A phenylalanine on a loop of the target, between a valine and a glycine, lies against the framework of the starting nanobody. The target is a DUF4369 domain-containing protein from Flavobacteriaceae, possibly just one domain of it. All structures and binding outcomes here are computer predictions, and none has been measured.

Target: MKKAFRSFRFIILIFILVGWPHESIAQNGFQEGYVVTKTNDTLYGVVRDRKLGAFAKLYKKIKFKGKKGKSRYAAKDLIAYKNGDITFEIMKTTRTGQFFNQQLQLSDSGDYEFFKVIHKGNVSYYMLEFEDADSGHIDGNAYFKKENEDILIRINQGVFGLKRKKLARYFSDYPELSQRILNKQLNSPLEIVRFYNTWKIDN

Starting nanobody: QVQLQESGGGLVQAGGSLRLSCAASGNIDSINAMGWYRQAPGKEREFVAAIGWSGSTIYADSVKGRFTISRDNAKNTVYLQMNSLKPEDTAVYYCASLGPKYWGQGTQVTVSS

This is the structural model for those sequences.
């Protein structure tokens, strides 16, 4: 008994005794992560995501546990947060444009929203998520944003793929990419932004 | 203002298959996801399946493994492939958008034993 799983297993168990109670936190919907406050301070700890639904106003805050205790943050309180592998950035936006060519604009008069970060670069790829109350289905609207512009363009044609003509114009400084988008040679927004961002470094 | 038009319903024997179609038109950029609901006589309308822009899907437990939701982006159409049909699947099947909610007029599916 002792020699097979002796001190080595007890050393691991001592680590568990001293260590962070990760398993109970994960079971409560908390994951390792961080928050970035409005003063640009990064606080590491565990994070639980916001809940959408019938009580969306009451649950539009994330929960955070750090060394100094527990906090609840609304979108207005943060610049960003990470929950496990997923990063969110907060932007204050207002809806602009026509309903079939809608976009979001950064605005001091807008609403704070949590944007899920899919990719960061000279062009970043975000999702603004929703949860359907009846089905529990989570999806959202996809946006591209150029680093030094105040506009997030909507890239999806509802549930039926990409707004290809809009994207071709959006990437007109890279004609080969624009043509590959138009010709349906590229169908992944993640690939599109990766190709553009790689190209943009040298151009 | 989105229009949803279902087709493909009909009469089928138990164990058979049907494929429902839902063509979307109008301001389809306003739709965040699409799905299927059904309503059997004397029962409340219930969720069946949904698909979002990302390609993520969700199914009601009663249809998992038998039904498949898919889409054809070129035709602005969502499909429900229904296999291993049971008499309990008999209902009017409605296409719907999810956020905002728009409804089709429904198509009858009747599964005889």

Residues are numbered sequentially along each chain, without an antibody numbering scheme. That phenylalanine, target F160, is surrounded by nanobody A24, M34, N73, N76 and V78. Nearby, CDR2 runs along target H137 and D139, and CDR3 reaches target D132 and D134. All mutations are in the nanobody. Each mutant is compared with the reference, the best design so far, which is initially the starting sequence.

W53D/L98I is computed to be strongly unfavorable. In the reference, W53 of CDR2 lies among target Y125, A142, I155, V159 and P189, while L98 of CDR3 touches target D132. The mutant has no reliable binding pose. A small, charged aspartate probably suits the tryptophan's largely nonpolar surroundings poorly, although the isoleucine may contribute.

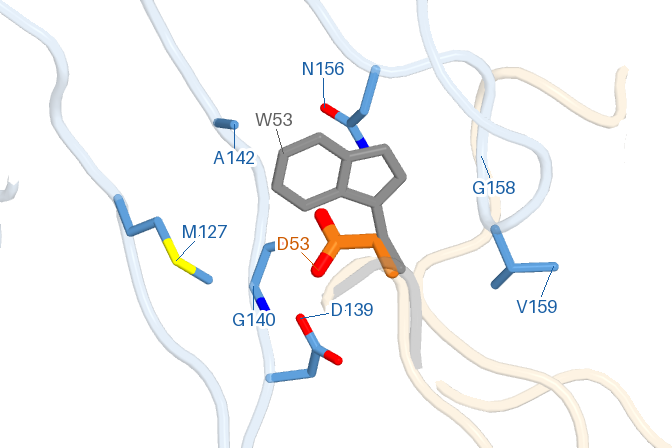
W53D overlaid on the reference pose near target D139, A142 and V159, with the old side chain gray, the new one orange and target residues blue. Here and below, any dashes link polar atoms that lie close in one sampled model; the discussion ignores those that don't recur across predictions.

The CDR1 mutant I28E/S30N also comes out as highly unfavorable, with no dependable placement. I28 rests against target Q157, whereas S30 has no consistent partner. Exchanging a hydrocarbon side chain for a charge may cost that contact, but the two effects cannot be separated.

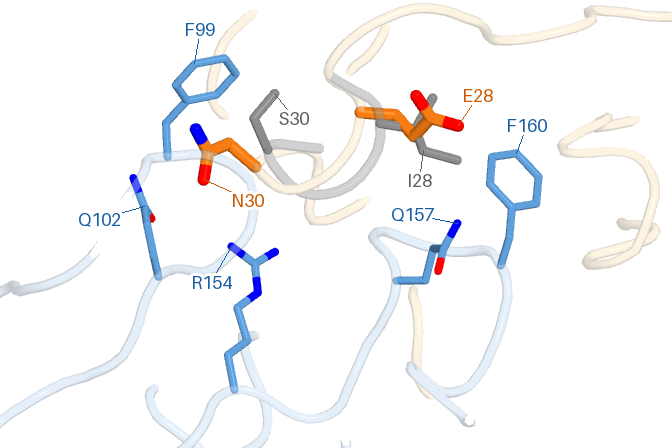
I28E/S30N overlaid on the reference pose near target R154, Q157 and F160.

For N27F/L98N, the computed effect is very unfavorable. N27 of CDR1 touches target F99, so a phenylalanine might seem a natural partner. Yet combined with a polar replacement for the leucine beside target D132, it yields no convincing complex.

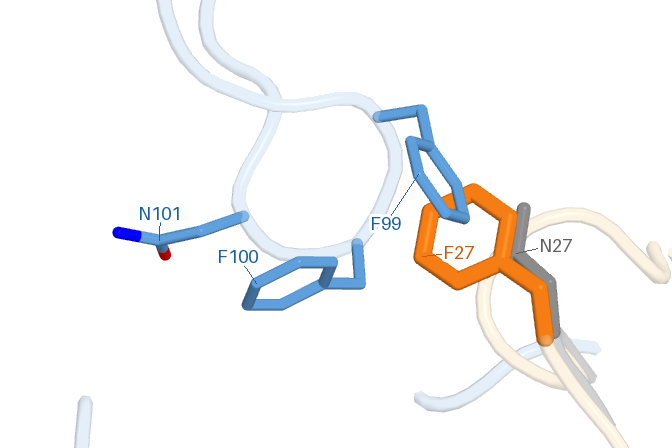
N27F overlaid on the reference pose near target F99 and F100.

I31H/K101R is computed to be markedly unfavorable. I31 of CDR1 only grazes target R154, G158 and V159, and K101 of CDR3 forms a salt bridge with target D134. Arginine keeps the charge, but both replacements change shape, and the pose becomes uncertain.

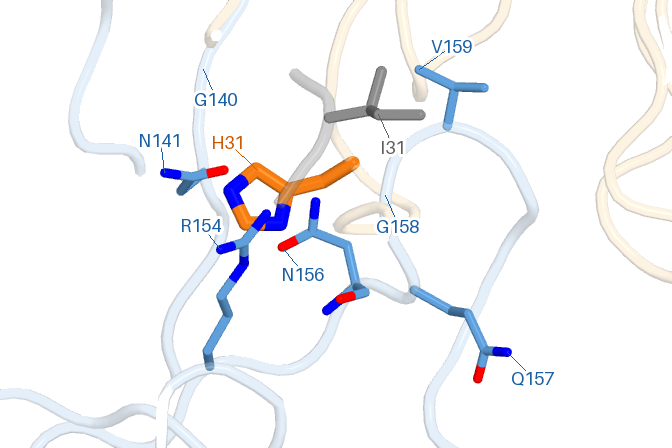
I31H overlaid on the reference pose near target R154, G158 and V159.

With N32Y/L98G, the prediction is strongly unfavorable. N32 of CDR1 contacts target F130 and hydrogen-bonds to target N141. Tyrosine may be too long for that arrangement, while glycine removes the side chain that meets target D132. No clear pose remains.

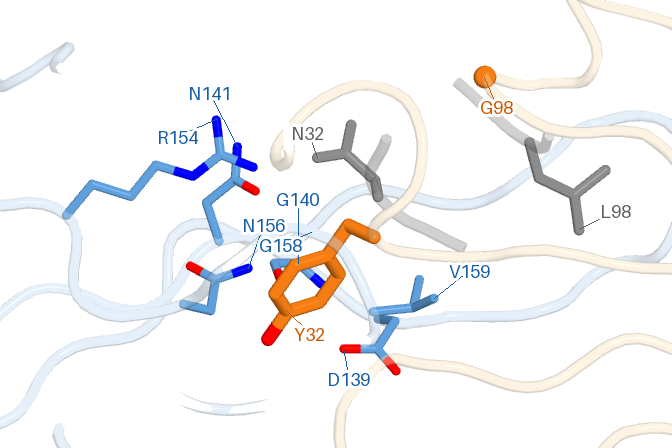
N32Y/L98G overlaid on the reference pose near target N141, R154 and V159.

The CDR2 pair A50Y/W53L is computed to be very unfavorable and cannot be placed reliably. Tyrosine may crowd target H137, which A50 already touches. Leucine keeps position 53 nonpolar but lacks the broad indole ring and its NH, which can donate a hydrogen bond to the backbone of target G161.

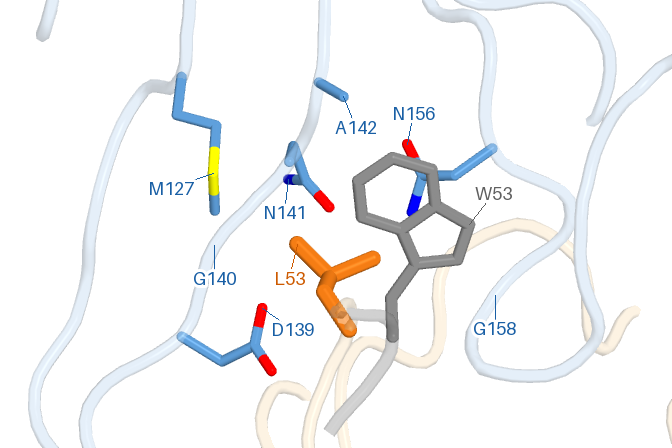
W53L overlaid on the reference pose near target M127, A142 and N156.

S54G/I58V, also in CDR2, is computed to be unfavorable, though less severely. Valine preserves the contact with target H137, but glycine loses the hydrogen bonds of S54 to target D139. Nanobody S56 loses bonds to both residues too. A new backbone bond between nanobody I31 and target V159 apparently does not compensate.

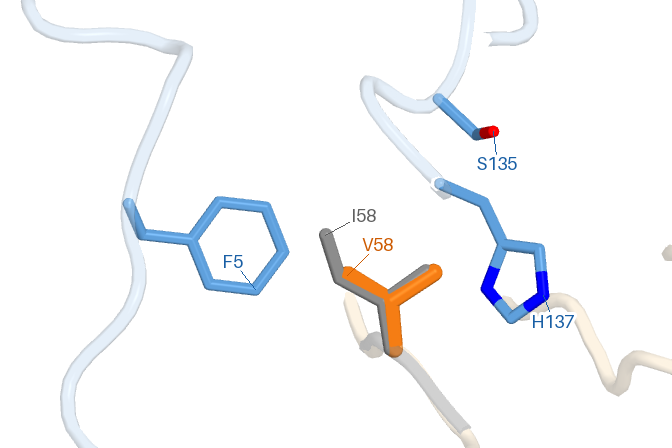
I58V near target S135 and H137, with the old nanobody overlaid on the new pose.

D29E/I51M is computed to be favorable and becomes the reference. In CDR1, the longer glutamate keeps a backbone hydrogen bond to target R154 and reaches target F100, giving up the salt bridge with target K163. Position 51 in CDR2 remains marginal to the interface. Elsewhere, nanobody Y37 and F47 engage target D134 and A33 meets target I138, while S54 loses its bonds to target D139. The gain may reflect this broader resettling and cannot be assigned to either mutation.

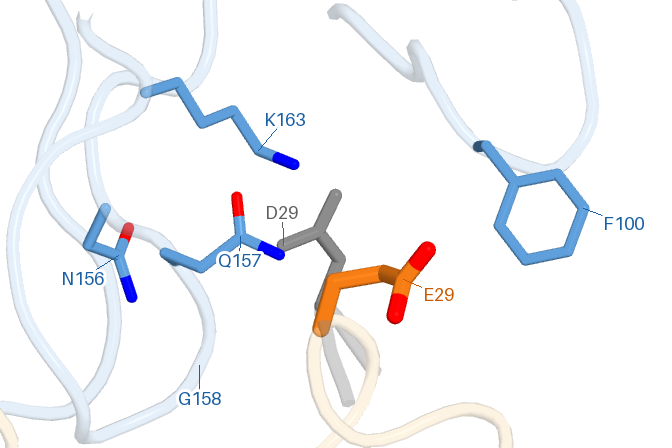
D29E near target F100, Q157 and K163.

Against this reference, G52N/L98Y is predicted to be highly unfavorable, leaving no trustworthy pose. G52 of CDR2 skims target I138 and D139, and L98 now lies against target F130. Both replacements add bulk, possibly more than these sites can hold.

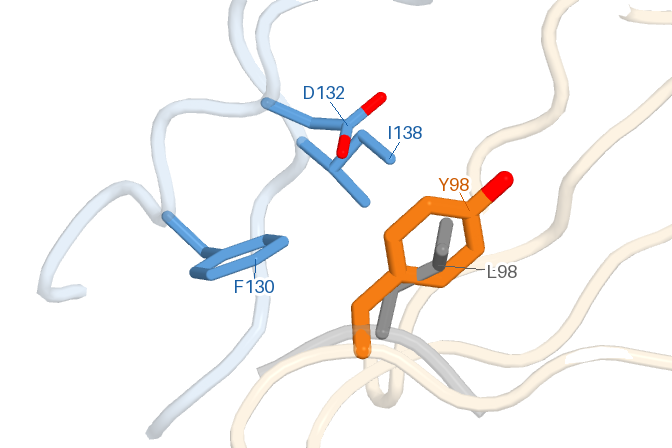
L98Y overlaid on the reference pose near target F130, D132 and I138.

N32T/G52L gives a strongly unfavorable computed result, and its placement is unresolved. Threonine may be too short to reproduce the bond from N32 to target N141, and leucine puts a large side chain where glycine passes close to the target strand.

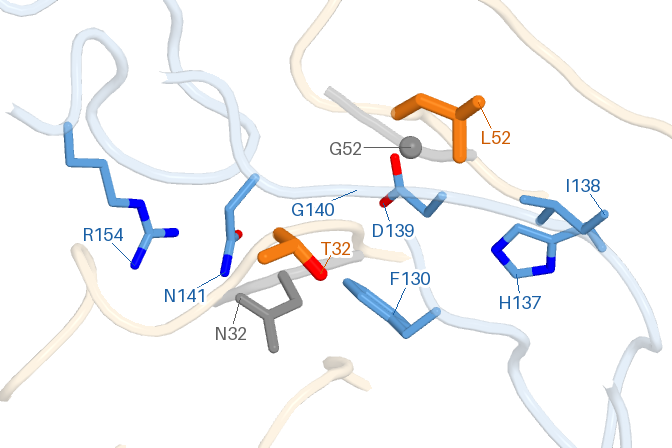
N32T/G52L near target F130, D139 and N141.

The computed effect of S54E/S56D is very unfavorable. Both serines lightly touch target D139 in the reference. Placing carboxylates beside that aspartate would be expected to cause repulsion, a plausible reason why no firm pose emerges.

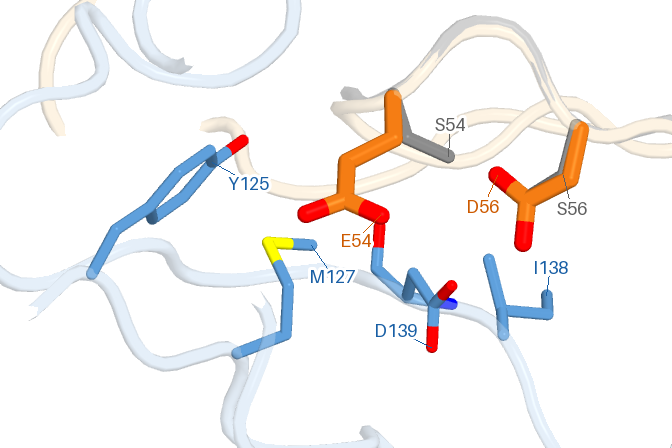
S54E/S56D overlaid on the reference pose near target M127, I138 and D139.

I31Y/G52T is computed to be markedly unfavorable. The mutant still docks, and even adds contacts: Y31 meets target V159 and makes a backbone bond to target R154, and T52 presses against target D139. However, nanobody W53 loses its contact with target M127 and its backbone pairing with D139. A side chain at 52 may displace this neighbor, so added contacts need not mean a better fit.

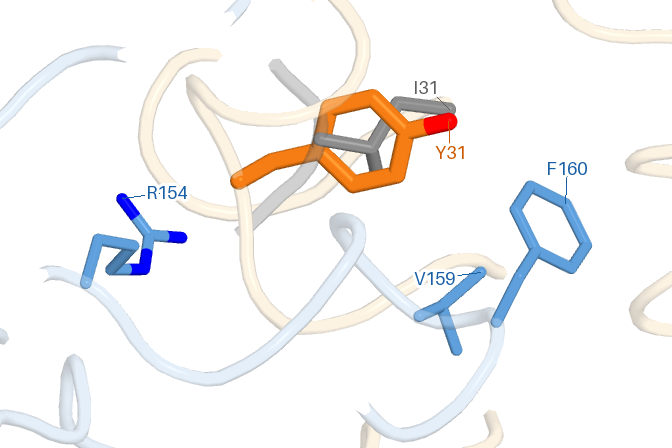
I31Y near target R154, V159 and F160.

For E29F/W53G, the calculation is strongly unfavorable. F29 lies against target F100, Q157 and K163 but loses the backbone bond to R154. G53 retains only a backbone bond to target D139, abandoning the surface the indole covered, and nanobody Y37 and F47 let go of target D134. The missing indole is the likeliest cause, though it is not tested alone.

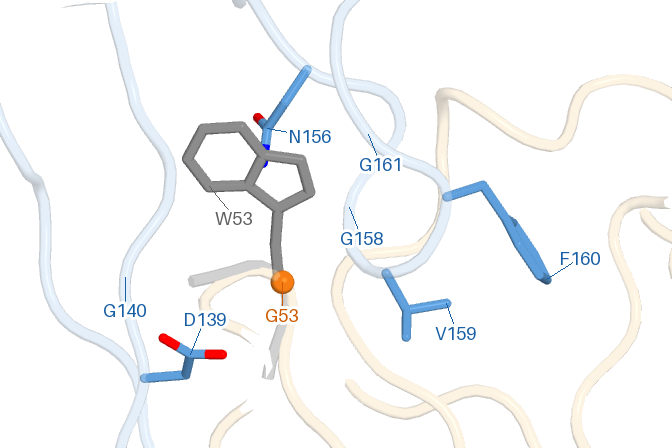
W53G near target D139, N156 and V159.

M34N/G99L is computed to be highly unfavorable, with no credible pose. M34 of CDR1 gives target V159 a nonpolar partner, a role that suits asparagine poorly. In CDR3, G99 just brushes target F130 and may have no room to grow.

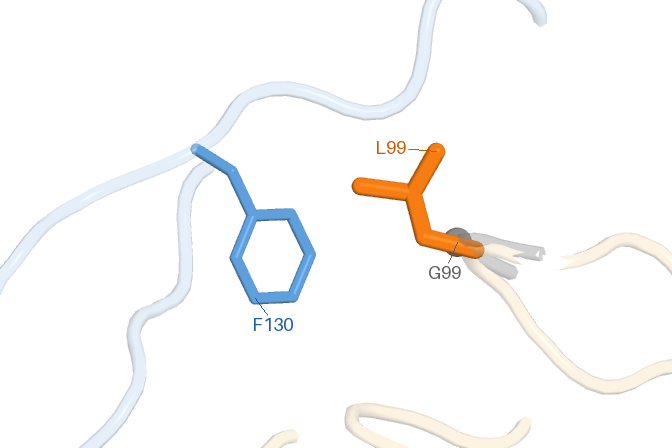
G99L near target F130.

S56K/I58S is computed to be strongly favorable and becomes the reference. Where isoleucine touched target S135, the smaller S58 contacts target H137 and hydrogen-bonds to it. Nanobody A50 and G52 also engage H137, and E29 gains a backbone bond with target G158, while the A33 contact and the backbone pairing of W53 with target D139 are among the losses. K56 touches the target only lightly, but its charge may complement D139. Together, the mutations seem to seat CDR2 better along the strand.

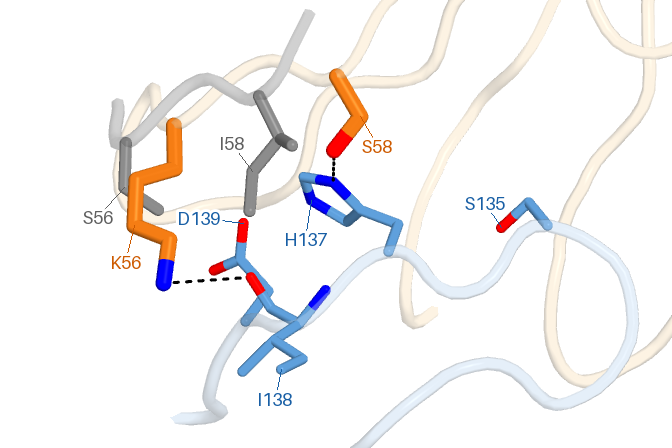
S56K/I58S near target S135, H137 and D139.

With S58Y/L98H, the computed outcome is very unfavorable and the pose is in doubt. Tyrosine retains a hydroxyl but holds it much farther out, probably disrupting the fit against target H137. Histidine also replaces the leucine contact with target D132.

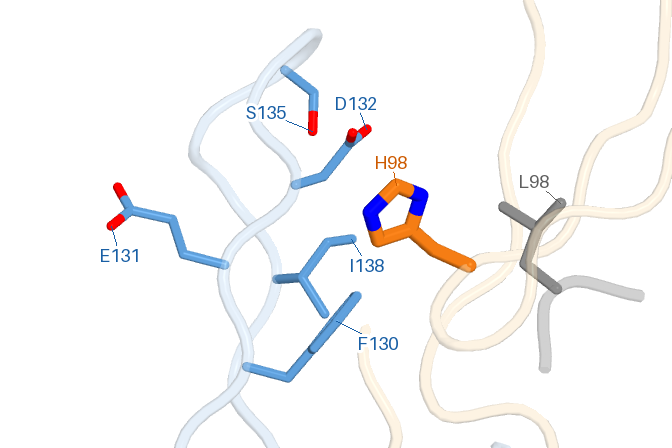
L98H near target F130, D132 and I138.

K56I/L98D is predicted to be strongly unfavorable, again without a settled pose. It removes a positive charge near target D139 and puts a negative one beside target D132. Both changes plausibly work against this acidic surface.

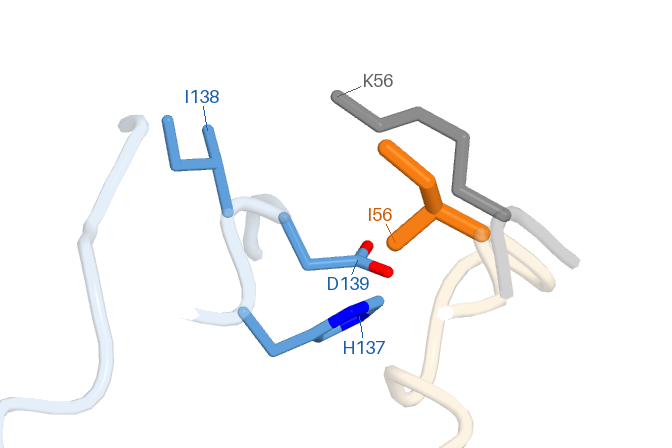
K56I overlaid on the reference pose near target H137, I138 and D139.

The best design overall is D29E/I51M/S56K/I58S. Its modelled interface is confident, and its predicted binding is far better than that of the start.

Final nanobody: QVQLQESGGGLVQAGGSLRLSCAASGNIESINAMGWYRQAPGKEREFVAAMGWSGKTSYADSVKGRFTISRDNAKNTVYLQMNSLKPEDTAVYYCASLGPKYWGQGTQVTVSS

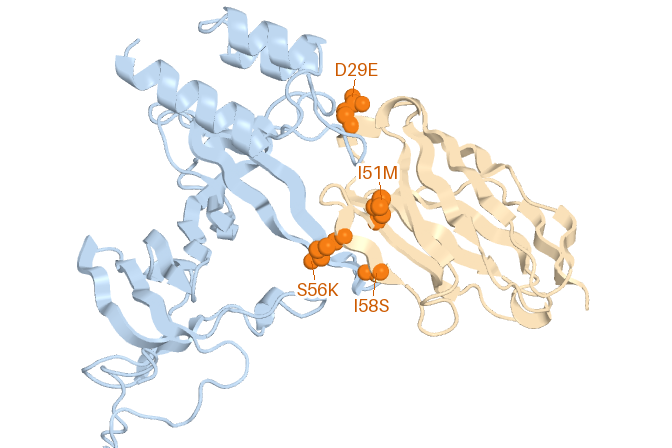
The final complex, with the target pale blue, the nanobody pale orange and side chains that differ from the start as orange spheres.

The predictions favor a large aromatic residue at nanobody position 53, where tryptophan covers target M127, A142, V159 and P189 and bonds to the backbone of G161. Around it, they favor a compact CDR2: alanine at 50, glycine at 52, and serines at 54 and 58 to hydrogen-bond with target D139 and H137, accompanied by lysine at 56.

In CDR1, the favored design has E29 making backbone bonds to target R154 and G158, N32 bonding to target N141, and nonpolar M34 against target V159. The framework cradles target F160, nanobody Y37 and K101 hold target D134, and L98 rests against target D132.

The models disfavor shrinking W53, enlarging G52, replacing L98, and adding acidic side chains near target D132 or D139. Because every mutant carries a pair of mutations, these preferences for individual positions remain inferences.